Q: The target is an EthD family reductase from Pseudomonadota: MAEQAQPADDAEAVVYVIYQGTPADRFDRGYYLERHLPLVMHAWGRHGLERLTAFFPALEAPGTVAVCECRFRDEASIERSFNSPECEAVMADITRYTDLRSIQLRARPLR

The starting minibinder is: MTKEEREKIKARIKELLAQLKDPSLTPEEKQAIFIEYLLALRELPPDVIATLTPNSDGKGYTERIKKDGVTHEHRVN

Computed backbone of the complex, before any changes:
Amino acid sequence: MAEQAQPADDAEAVVYVIYQGTPADRFDRGYYLERHLPLVMHAWGRHGLERLTAFFPALEAPGTVAVCECRFRDEASIERSFNSPECEAVMADITRYTDLRSIQLRARPLR
Amino acid sequence: MTKEEREKIKARIKELLAQLKDPSLTPEEKQAIFIEYLLALRELPPDVIATLTPNSDGKGYTERIKKDGVTHEHRVN
């Protein structure tokens, strides 16, 4: 039994959803917080999504418009969520708040 | 947060963005630097930060929003 080979036990897995753009690009912060994130939580909470943390950086220069840290129980939960039937509704909803494309990064949880 | 601490973080962000322009970076190096950039962005007080978590009874979620140093919390079913 190899007990030292493992990092933290069921290490949580994170997907960062990042929107890059400028102040001129449409990003409806109200819709994102009040409609889109609840939709995502409803769609993927059953598949192991444990927390959404979204923020809008205070920088005024072109760059990062919005970030959402999607914290999942484990990597399998990410796969279940993105392959779920509910994923289609999540992706279709994006145009309601932005025309920007998202960048998605899988990472280990922030310490 | 002091003004000095805030400016230090802003300087860190600018350095990380400059590092990301290096064409010799491997994909793994780019990802690591970008994660450090996101961490630094989060350390600056954002305009708004919101957290949603599923409720323990499996019905709905709780939304916690911090704006201007004030946190508002409400349950959504």

A: All structures and binding effects here are model predictions, not experimental findings.

Q: The first trial is D47W. The binder's loop residue Asp47 forms a salt bridge with the target's Arg29 and a backbone hydrogen bond with its Phe56. What happens?

A: The design ranks lower, so the start remains the baseline. Trp47 makes neither bond and only grazes the target's Phe56 and Ala58. A bulky ring probably fits this loop poorly.

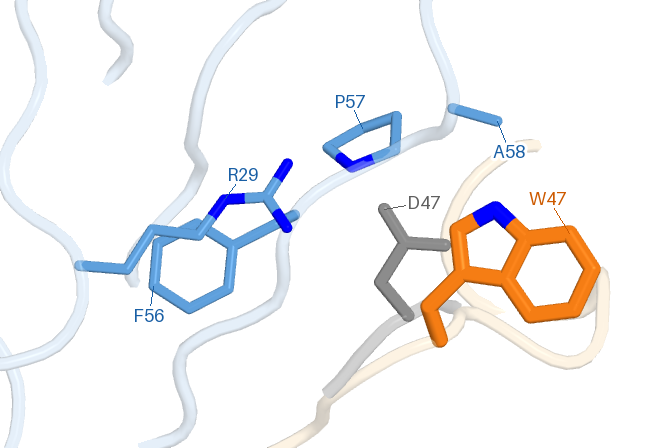
D47W beside the target's Arg29 and Phe56, with the old side chain gray, the new one orange and target residues blue. The close-ups each come from a single predicted structure, whose polar contacts are dashed; only those that persist from model to model count as bonds in the text.

Q: What about R42I with P46S? Arg42 in the binder's second helix and Pro46 in the following loop both rest against the target's Phe55.

A: The ranking is about level, and the baseline stays. Ile42 keeps that contact while Ser46 only brushes the area, suggesting that neither the charge nor the proline ring is essential.

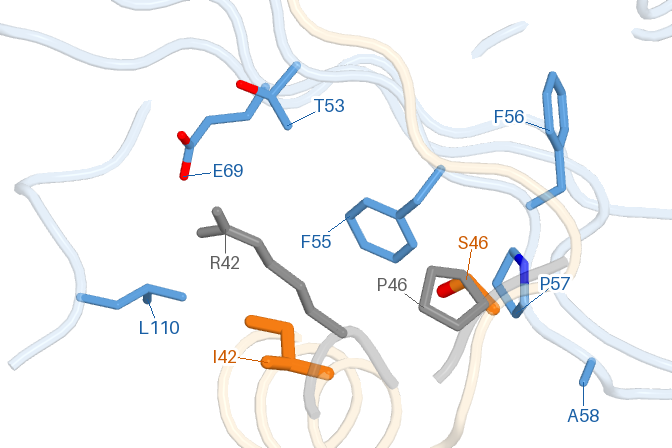
R42I and P46S near the target's Phe55, Phe56 and Pro57.

Q: Q31I and Y37S alter the second helix, where Gln31 hydrogen-bonds to the target's Arg106 backbone and Tyr37 to its Thr64. How do they fare?

A: They give a poorer predicted binder and are dropped. Isoleucine's side chain cannot hydrogen-bond, and Ser37 seems too short to reach the target. Either loss could be responsible.

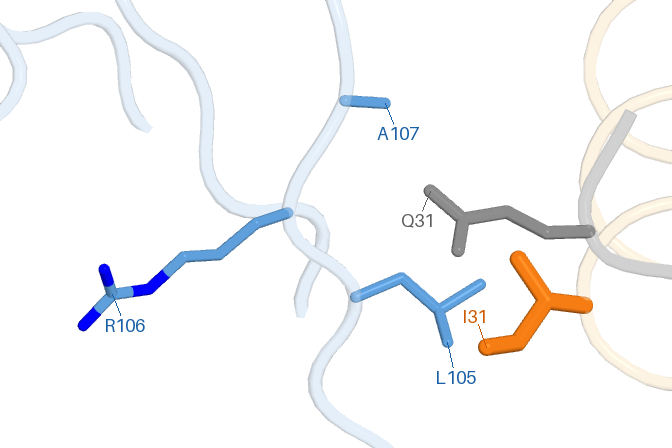
Q31I with the target's Leu105, Arg106 and Ala107.

Q: And L17Q with L38I? The binder's Leu17, in the first helix, has no lasting target contact; Leu38, in the second, lies against the target's Tyr16 and Ile18.

A: This ranks higher and becomes the baseline. Ile38 keeps both partners and adds the target's Val67, while Gln17 skims its Pro62. The branched isoleucine may fit this hydrophobic patch better, but neither mutation is tested alone.

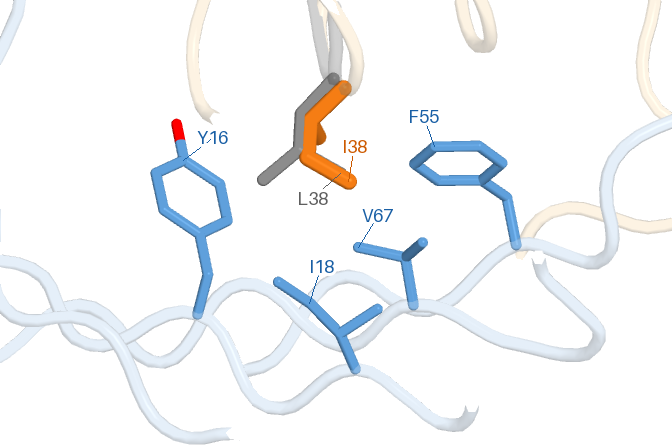
L38I among the target's Tyr16, Ile18, Phe55 and Val67.

Q: P46L comes with I49A. The binder's Pro46 touches the target's Phe55, and Ile49, in the first strand, covers its Thr53 and Phe55. The result?

A: It ranks lower and is set aside. Leu46 still meets Phe55, but Ala49 hardly reaches the target. Lost hydrophobic cover is a plausible cause, though the loop mutation may contribute.

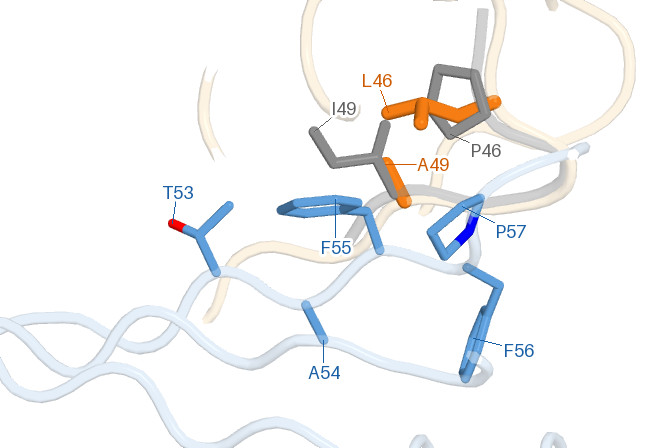
P46L and I49A beside the target's Thr53, Ala54 and Phe55.

Q: What does Y37E do? The binder's Tyr37 leans on the target's Thr64 and hydrogen-bonds to it.

A: It makes a better predicted binder, the new baseline. Glu37 keeps the hydrogen bond, and the binder's Gln17 and Phe34 now engage the target's Gln20. A slimmer polar side chain that still reaches Thr64 may let its neighbours settle closer.

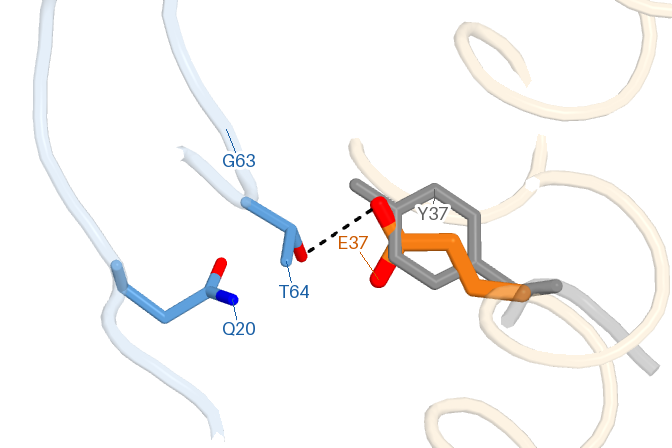
Y37E with the target's Gln20, Gly63 and Thr64.

Q: Take L41A with R42F. In the second helix, Leu41 sits against the target's Phe55, Pro57 and Thr64, and Arg42 against Phe55.

A: The pair ranks below the baseline and is discarded. Phe42 spreads over the target's Phe55, Phe56, Pro57 and Val67, but Ala41 makes only faint contact, and the binder's Gln17 and Gln31 lose hydrogen bonds. The ring apparently cannot make up for these losses.

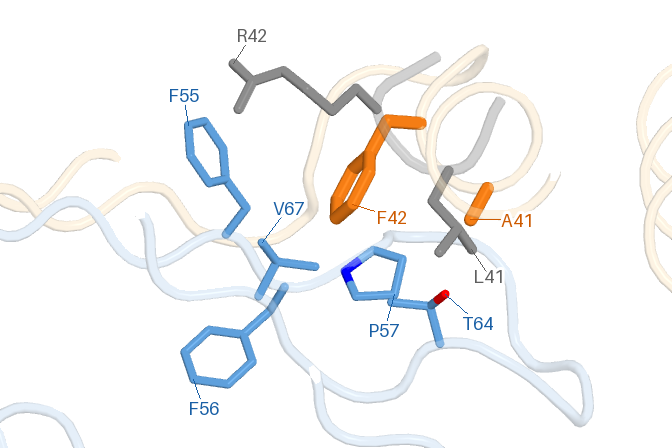
L41A and R42F near the target's Phe55, Pro57 and Thr64, with the old binder laid onto the new pose.

Q: Suppose L41A is paired with L52I. The binder's Leu52, in the first strand, nestles among the target's Leu37, Pro38, Met41 and Leu52, pairing backbones with the last.

A: Predicted binding is far poorer, so the baseline holds. Ile52 keeps those contacts, while Ala41 merely grazes the target's Phe55. A cavity left at 41 may be to blame, and isoleucine's different shape could add to the cost.

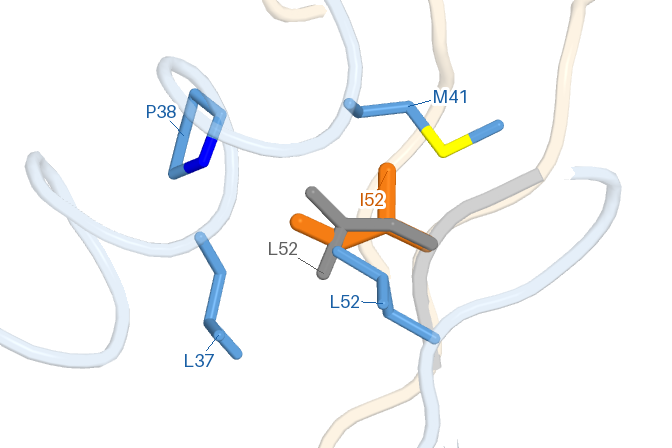
L52I among the target's Leu37, Pro38, Met41 and Leu52.

Q: How about I49V, shortening the binder residue that covers the target's Thr53 and Phe55?

A: The ranking hardly moves, and Ile49 stays. Val49 touches both more lightly, but as a branched, strand-favoring residue it seems an adequate substitute.

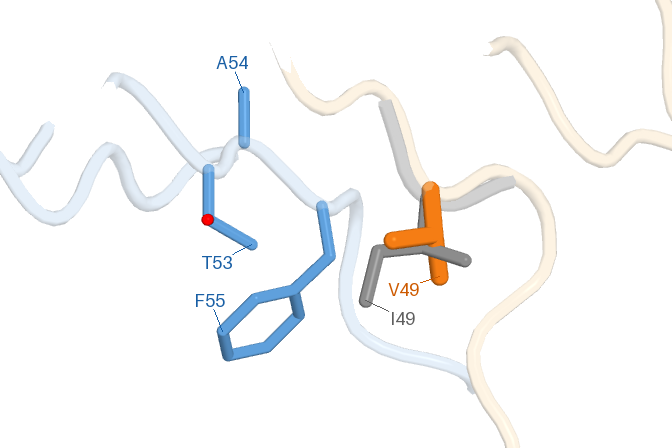
I49V beside the target's Thr53, Ala54 and Phe55.

Q: L52P changes the binder leucine that lies by the target's Leu37, Pro38 and Met41 and bonds to its Leu52 backbone. What follows?

A: The design ranks far lower and is not kept. Pro52 loses the backbone bond and the Pro38 contact, and neighbouring strand contacts fade. Proline has no amide hydrogen to donate, so it probably disrupts the strand pairing.

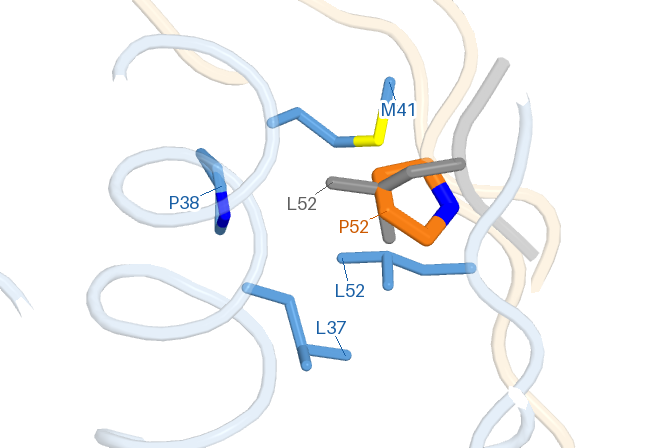
L52P with the target's Leu37, Pro38, Met41 and Leu52.

Q: What of L41K with P54Y? The binder's Leu41 contacts the target's Phe55, Pro57 and Thr64; Pro54, in the first strand, meets its Met41 and Glu50.

A: A far poorer predicted binder results, leaving the baseline in place. Tyr54 adds the target's Gly45 and a backbone bond to Glu50, but Lys41 retains only Pro57. A charge in this largely hydrophobic spot is the likely problem, though it is not isolated.

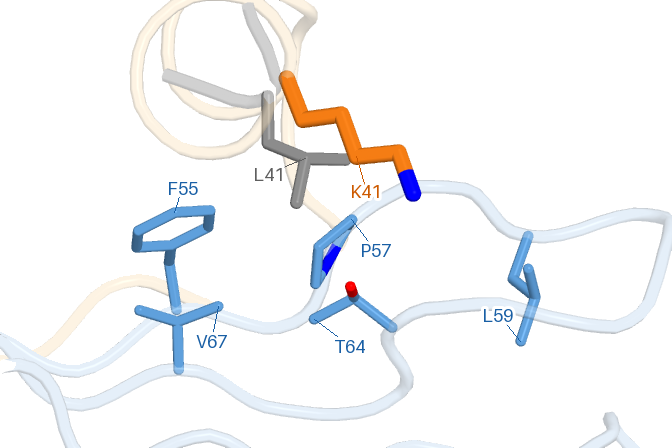
L41K near the target's Phe55, Pro57 and Thr64.

Q: And Q17R? The binder's Gln17 hydrogen-bonds to the target's Gln20 and touches its Gly63.

A: It ranks about the same, so Gln17 remains. Arg17 bonds to the target's Pro62 backbone instead, perhaps an even trade. The binder's Asp47 also loses its salt bridge and backbone bond, so those look dispensable.

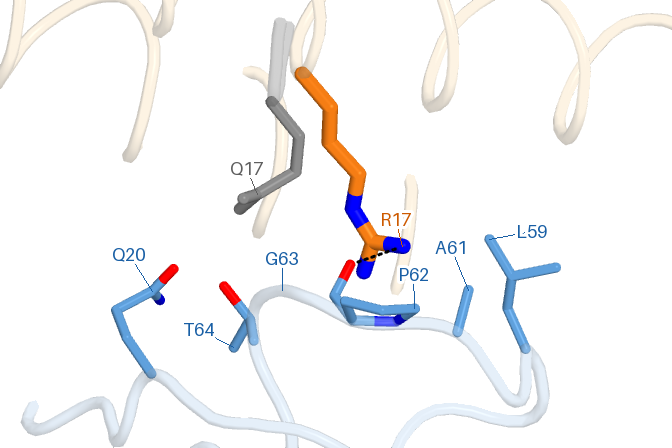
Q17R near the target's Gln20, Pro62 and Gly63.

Q: Now L41A comes with E63D. Leu41 again starts against the target's Phe55, Pro57 and Thr64, while Glu63, in the binder's second strand, just brushes its Leu33 and Pro38.

A: This falls far below the baseline and is dropped. Ala41 holds only Pro57, and Asp63 has no consistent contact. Since Glu63 touched so little, suspicion falls mainly on losing the leucine's bulk.

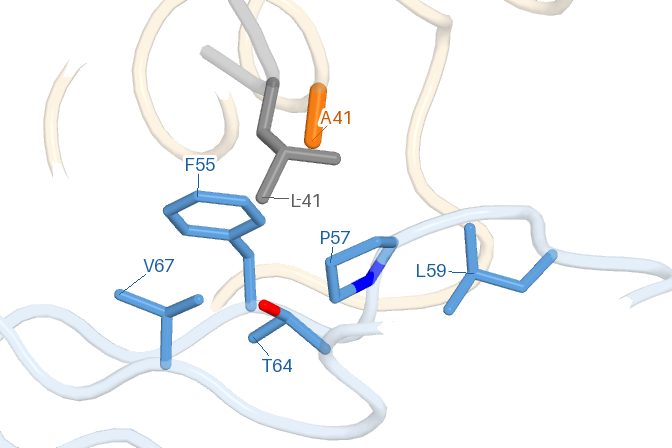
L41A with the target's Phe55, Pro57 and Thr64.

Q: What does L52H do to the binder position lying among the target's Leu37, Pro38, Met41 and Leu52?

A: The design ranks far lower, and leucine stays. His52 keeps the backbone pairing and bonds to the target's Leu33 backbone, but loses its side-chain contact with Met41 and Leu52. A polar ring seems ill suited to this greasy pocket.

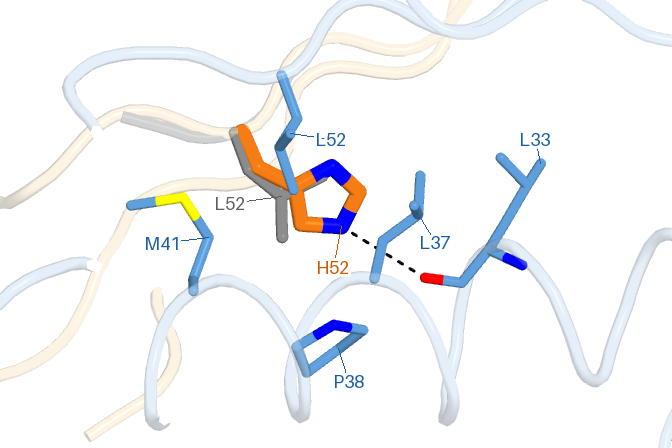
L52H among the target's Leu33, Leu37, Pro38 and Met41.

Q: Consider I38D with T51F. The binder's Ile38 lies on the target's Tyr16 and Ile18, and Thr51, in the first strand, against its Arg51.

A: Predicted binding is far poorer, and the baseline stands. No reliable bound arrangement emerges, so contacts cannot explain it. Burying aspartate's charge in a hydrophobic patch would be costly, but the phenylalanine may also interfere.

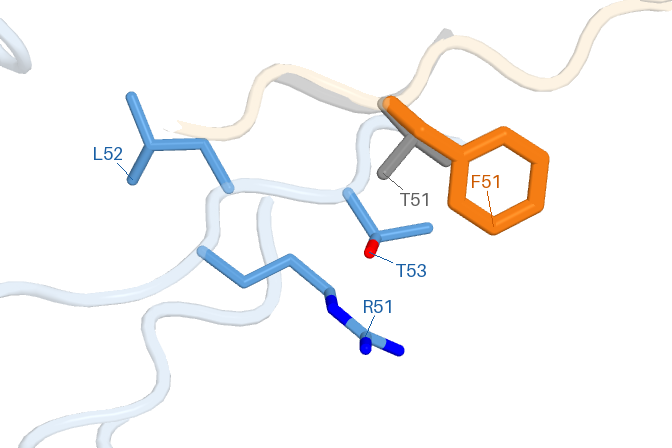
T51F with the target's Arg51, Leu52 and Thr53.

Q: How do K10E and A50Q fare? The binder's Lys10, in the first helix, touches the target's Leu59; Ala50, in the first strand, pairs backbones with its Ala54.

A: They rank higher and form the new baseline. Gln50 keeps the pairing and reaches the target's Leu33, resting on it and bonding to its backbone. Glu10 still touches Leu59, and the binder's Arg6 gains a bond to the target's Ala58 backbone. Glutamine's reach may explain the gain, but the two mutations are not separated.

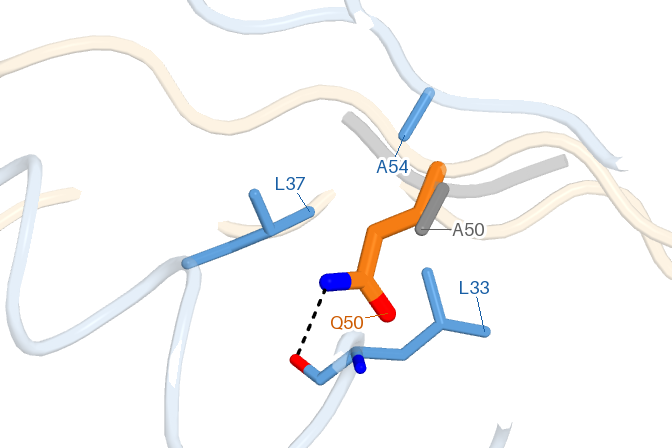
A50Q beside the target's Leu33, Leu37 and Ala54.

Q: And L52F with S56K? The binder's Leu52 sits against the target's Leu37, Pro38 and Met41, while its loop residue Ser56 makes no regular contact.

A: The design ranks lower and is not adopted. Phe52 keeps the pocket contacts and backbone bond, and Lys56 stays clear, but the binder's Val48 and Ile49 lose contacts. The larger ring may nudge the strand out of place.

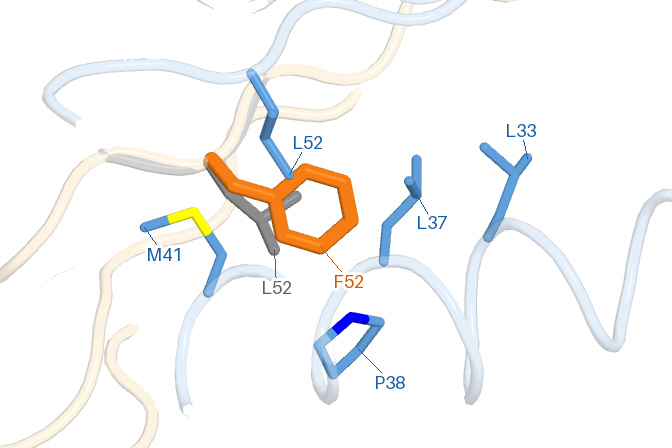
L52F among the target's Leu37, Pro38, Met41 and Leu52.

Q: Which design is best overall?

A: The one carrying K10E, L17Q, Y37E, L38I and A50Q. It ranks far above the start, with a confidently predicted interface: MTKEEREKIEARIKELQAQLKDPSLTPEEKQAIFIEEILALRELPPDVIQTLTPNSDGKGYTERIKKDGVTHEHRVN

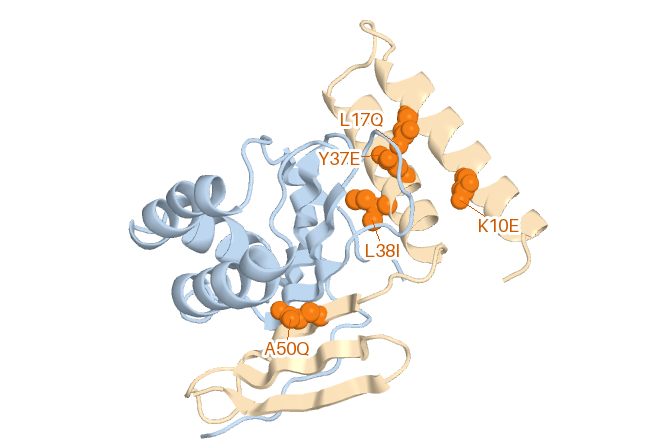
The final complex, with the target pale blue, the binder pale orange and the changed side chains as orange spheres.

Q: What does this target want from a binder?

A: The predictions favor a strand paired with the target's Leu52 and Ala54, and a helix laid over its hydrophobic sheet. On the binder's strand, they prefer leucine at 52, facing the target's Leu37, Pro38 and Met41, and isoleucine or valine at 49. Glutamine at 50 may help by reaching the target's Leu33.

On the binder's helix, they favor isoleucine at 38, over the target's Tyr16 and Ile18, and leucine at 41, by its Pro57 and Thr64, though neither position is varied alone. Around these, Gln31 and Glu37 supply hydrogen bonds to the target's Arg106 and Thr64. Binder positions 17, 42 and 46 appear more tolerant.

The predictions argue against proline or histidine at binder position 52 and tryptophan at 47. Paired mutations also caution against isoleucine or phenylalanine at 52, alanine at 41 or 49, and a charge at 38 or 41.